The target is SKP1-like protein 7 from Arabidopsis thaliana.

Target sequence: MSTKKIMLKSSDGKMFEIEEETARQCQTIAHMIEAECTDNVIPVSNVTSEILEMVIEYCNKHHVDAANPCSDEDLKKWDKEFMEKDQYTIFHLMNAAYDLHIKSLLALAYQTVADMVNDNKWAFE

Starting binder: DKAFGRRFAQLLAEMVELAEAGSPADLYPVREAVEILEANPRLSGPDQMFLDHLRRVRRDVRAAQ

All structures and effects on binding described here are a prediction model's estimates, presumably reasonable but not measured.

## Variant 1

The starting binder, as the first parent, receives leucine in place of Phe8, isoleucine in place of Met15, and glutamine in place of both Asn40 and Asp47. As a result, predicted affinity holds. Positions 8 and 47 lose contact with target Phe124, and Gln47 rests against target Trp122 without the aspartate's hydrogen bond. Binder Leu37 and Phe50 now reach Trp122, which may compensate. The parent is kept.

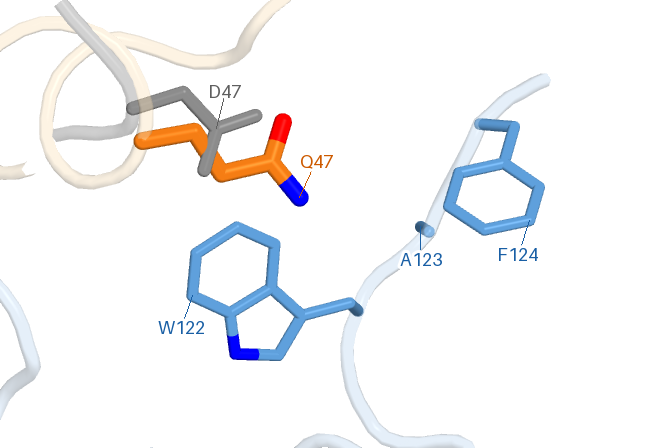
Glutamine (orange) in place of Asp47 (gray), with target Trp122, Ala123 and Phe124 (blue). In every panel, a dashed line is a polar contact in that particular model; only those that persist from model to model count as bonds in the text.

## Variant 2

This variant has tyrosine in place of both Phe8 and Asp47, tryptophan in place of Ala9, and phenylalanine in place of Gly45. Swapped into the parent, these edits impair predicted binding. Each new ring finds target surface, but the binder shifts, position 47 loses its hydrogen bond to target Trp122, and positions 8, 37 and 47 leave target Phe124. The combined bulk probably disturbs the fit, and the edits are dropped.

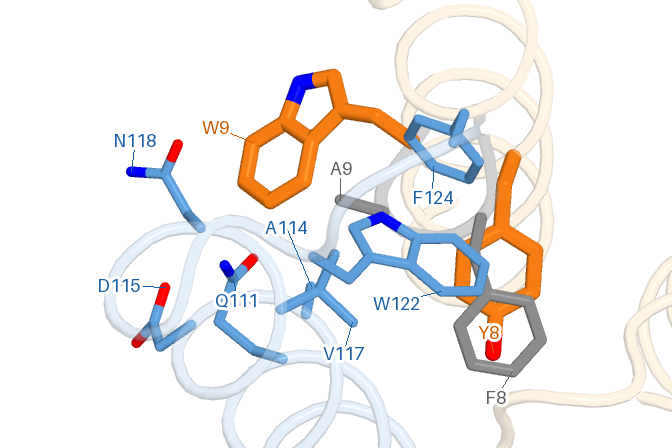
Tryptophan in place of Ala9 and tyrosine in place of Phe8, with target Ala114, Val117, Asn118, Trp122 and Phe124.

## Variant 3

When tyrosine is introduced in place of Pro46, the modelled complex is about as tight as before. From the binder's third helix, either ring lies against target Gln87, Tyr88 and Phe91, so the larger side chain gains no new partner. Proline stays.

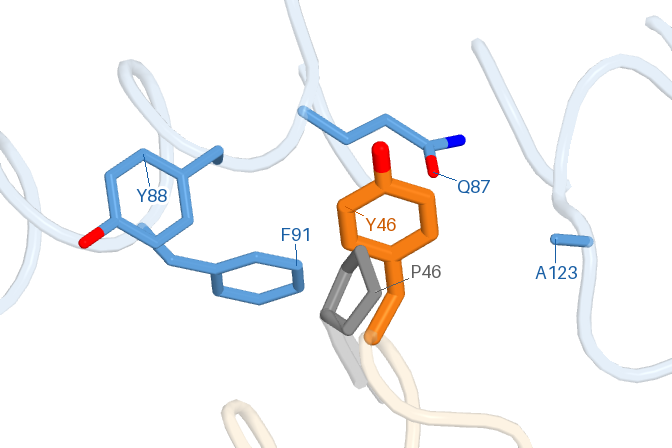
Tyrosine in place of Pro46, with target Gln87, Tyr88 and Phe91.

## Variant 4

The edits are asparagine in place of Asp1, leucine in place of Met15, and glutamine in place of both Ala19 and Pro46. In this binder, they leave predicted binding essentially unaltered. Gln46 hydrogen-bonds to target Gln87 but gives up Tyr88 and Phe91, while binder Gln19 exchanges target Ala107 and Tyr110 for Lys103. New polar contacts may simply balance lost packing. None of the edits is kept.

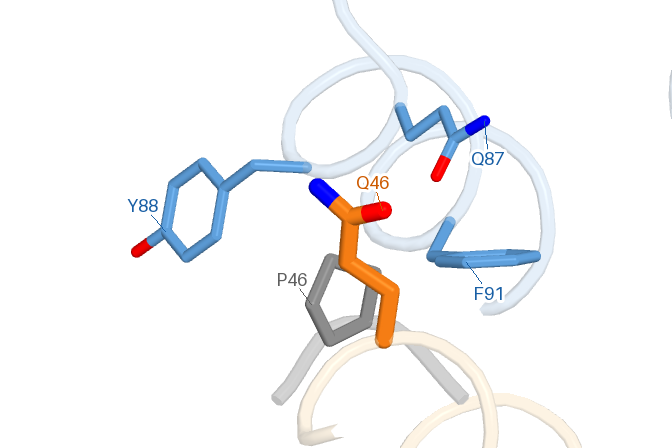
Glutamine in place of Pro46, with target Gln87, Tyr88 and Phe91.

## Variant 5

With tyrosine in place of Ala13 and glutamine in place of Asp47, predicted affinity increases. Ala13, in the first helix, has no lasting contact, whereas tyrosine reaches target Gln111 and Ala114 and hydrogen-bonds to Asp115. Binder Gln47 lies against target Trp122 and Phe124 and bonds to the backbone of Ala123.

Tyrosine plausibly suits its site because the ring covers helix surface while the hydroxyl can meet a carboxylate, but neither edit is tested alone. This variant becomes the parent.

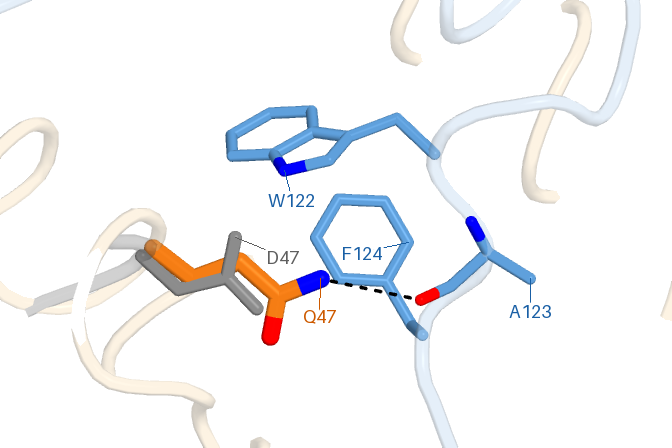
Glutamine in place of Asp47, with target Trp122, Ala123 and Phe124.

## Variant 6

Swapped into the new parent, tryptophan in place of Met15 and tyrosine in place of Val57 severely impair predicted binding. The positions keep their respective target partners, Tyr110 and Tyr98, but binder Val16 loses target Gln111, and binder Ala19 loses target Leu106 and Ala107. One or both rings may prop the first helix away from the target. Both are discarded.

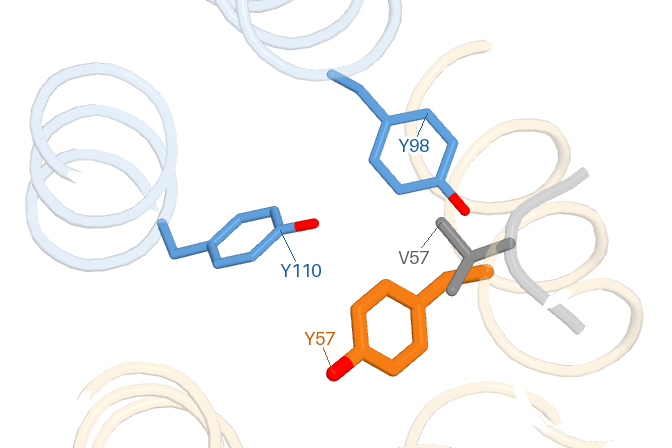
Tyrosine in place of Val57, with target Tyr98 and Tyr110.

## Variant 7

When alanine is introduced in place of Gly5 and phenylalanine in place of His53, the complex is predicted to be about equally tight. Phenylalanine preserves the histidine's packing against target Met94, Tyr98 and Tyr110 but cannot form its hydrogen bonds to Asn95 and Tyr110. Either the ring matters more than those bonds, or gains such as binder Ala5 meeting target Phe124 offset their loss. The parent is unchanged.

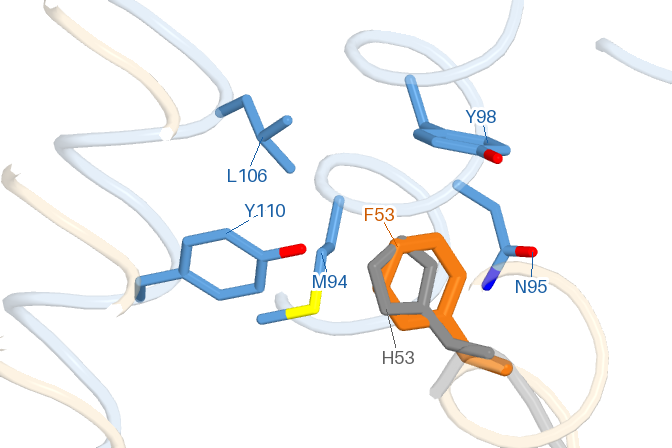
Phenylalanine in place of His53, with target Met94, Asn95, Tyr98 and Tyr110.

## Variant 8

In this binder, leucine in place of both Gln47 and Val57 reduces predicted binding. Leu47 still touches target Trp122 but loses Phe124 and the hydrogen bond to the Ala123 backbone, which a hydrocarbon side chain cannot make. Binder Leu57 meets target Tyr98 as valine does. The contacts point toward position 47, although extra bulk at 57 could contribute. Neither edit is retained.

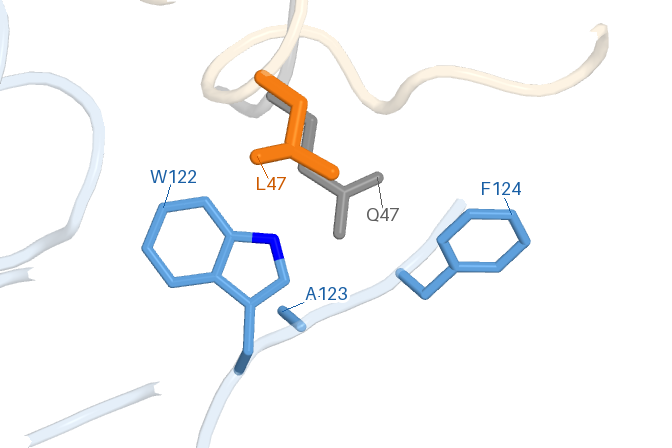
Leucine in place of Gln47, with target Trp122, Ala123 and Phe124.

## Variant 9

This variant carries lysine in place of Phe4, threonine in place of Leu12, alanine in place of Val16, and glutamine in place of Asn40. As a result, computed affinity increases. Although smaller, Thr12 adds target Tyr110 to its contacts and Ala16 adds target Ala107, suggesting that short side chains let the helices sit closer.

Binder Lys4 and the loop residue Gln40 both lie against target Phe124 and hydrogen-bond to the backbone of Glu125, a role suited to long, flexible donors. The gain cannot be assigned to any single edit, and all four pass into the new parent.

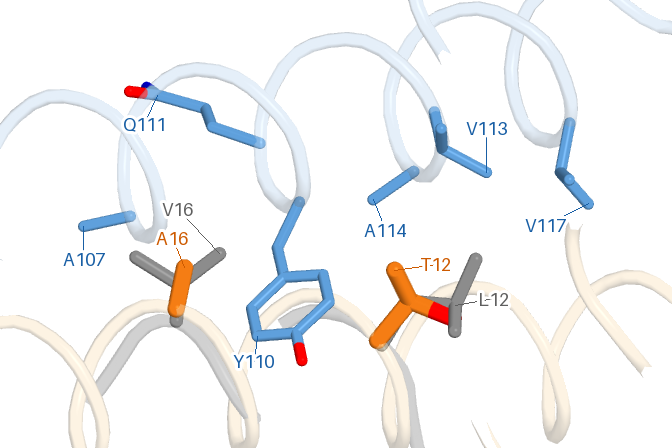
Threonine in place of Leu12 and alanine in place of Val16, with target Ala107, Tyr110, Gln111, Val113 and Ala114.

## Variant 10

Placed in this parent, methionine in place of Gln40 and tyrosine in place of Arg56 impair modelled binding. Methionine keeps contact with target Phe124 but loses the bond to the Glu125 backbone. Tyrosine hydrogen-bonds to target Asp99 but forfeits the arginine's salt bridge there and its bond to Asn95. Losses at either site could explain the decline, and the parent stands.

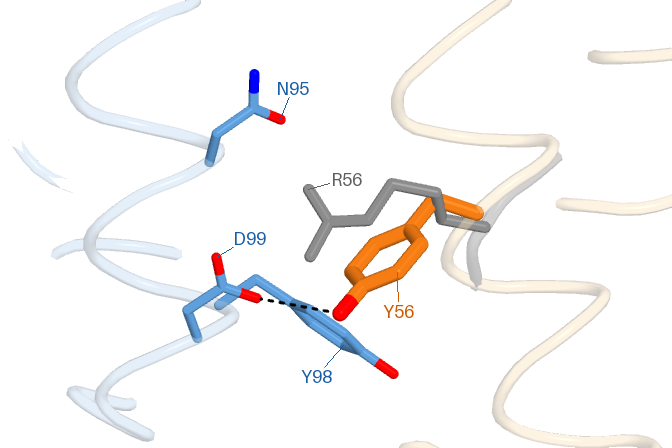
Tyrosine in place of Arg56, with target Asn95, Tyr98 and Asp99.

## Variant 11

When isoleucine is introduced in place of Asp26, the predicted complex is slightly tighter. The aspartate, in the second helix, makes no consistent contact, and isoleucine only grazes target Tyr110, so the contacts do little to explain the small gain. The edit is carried forward.

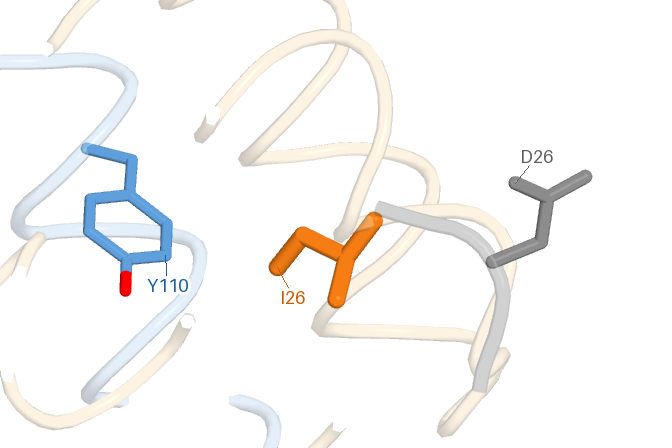
Isoleucine in place of Asp26, with target Tyr110 and the old binder overlaid on the new pose.

## Variant 12

The edits are serine in place of Asp1, leucine in place of Phe8, aspartate in place of Ser23, and threonine in place of Phe50. In this binder, they make little difference to predicted binding. Ser1 keeps a backbone-to-backbone bond with target Phe124, Leu8 keeps the same partners, and position 23 stays off the interface. Thr50 retains target Trp122 but loses Phe91, Met94, Tyr110 and Val113. The contacts do not explain why this loss is tolerated. The parent is kept.

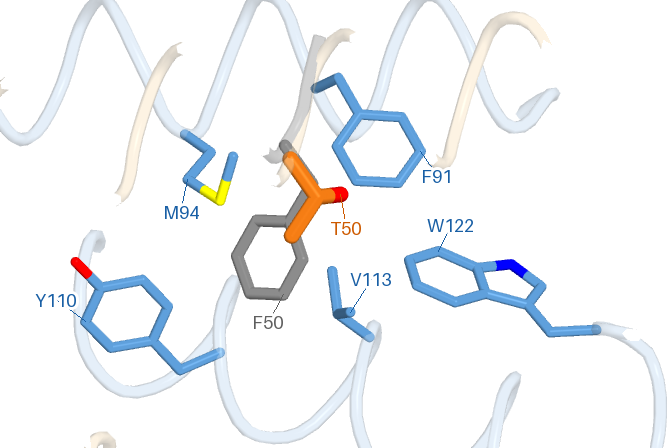
Threonine in place of Phe50, with target Phe91, Met94, Tyr110, Val113 and Trp122.

## Variant 13

With leucine in place of Phe8 as the only edit, expected affinity holds. Leucine loses target Trp122 but still covers Val117 and Phe124, so a smaller hydrophobic side chain appears sufficient here. Phenylalanine stays.

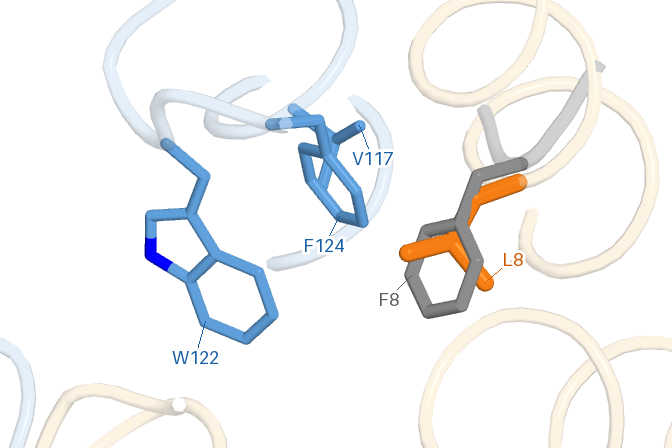
Leucine in place of Phe8, with target Val117, Trp122 and Phe124.

## Variant 14

Swapped in together, leucine in place of Phe8 and tyrosine in place of Phe50 do not appreciably alter predicted binding. Both positions keep their target partners, which suggests that the new side chains cover much the same nonpolar surface. Neither is adopted.

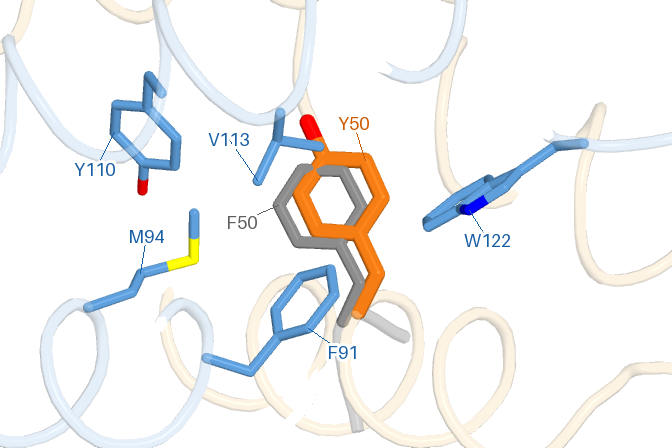
Tyrosine in place of Phe50, with target Phe91, Met94, Tyr110, Val113 and Trp122.

## Variant 15

When tyrosine alone is introduced in place of Phe50, the modelled complex is about as tight as the parent's. The ring still sits among target Phe91, Met94, Tyr110, Val113 and Trp122, and its hydroxyl gains no hydrogen bond to the target. The parent is retained.

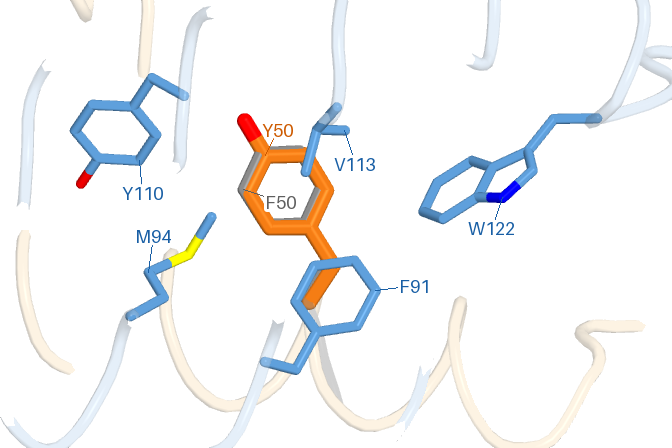
Tyrosine in place of Phe50, among target Phe91, Met94, Tyr110, Val113 and Trp122.

## The resulting design

The best design is variant 11, which is predicted to bind far better than the starting binder. It carries Lys4, Thr12, Tyr13, Ala16, Ile26, Gln40 and Gln47.

Final sequence: DKAKGRRFAQLTYEMAELAEAGSPAILYPVREAVEILEAQPRLSGPQQMFLDHLRRVRRDVRAAQ

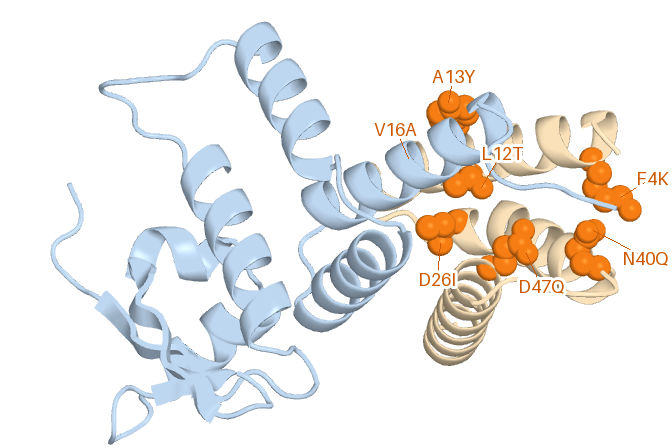
The final complex, with the target pale blue, the binder pale orange, and side chains that differ from the start as orange spheres.

On the binder's first helix, the predictions favor small side chains at 12 and 16 against the target helix around Tyr110, a tyrosine at 13 reaching target Asp115, and either phenylalanine or leucine at 8. Around the target's tail, Trp122 to Glu125, they favor long polar side chains at binder positions 4, 40 and 47, able both to lie against rings and to bond to backbone. Most of these preferences are inferred from grouped edits, though isoleucine at 26 helps slightly on its own.

On the third helix, binder Pro46, Met49, Phe50 and His53 cover the largely aromatic surface around target Phe91 and Tyr110. Positions 46, 50 and 53 accept other side chains without a predicted gain. Arginine is favored at 56, opposite target Asp99, and compact valine at 57.

The predictions argue against crowding large rings into positions 8, 9, 45 and 47 together, and against combinations that remove the hydrogen-bond donors at 40 or 47 or the charge at 56. Above all, they disfavor bulky aromatics placed at both 15 and 57.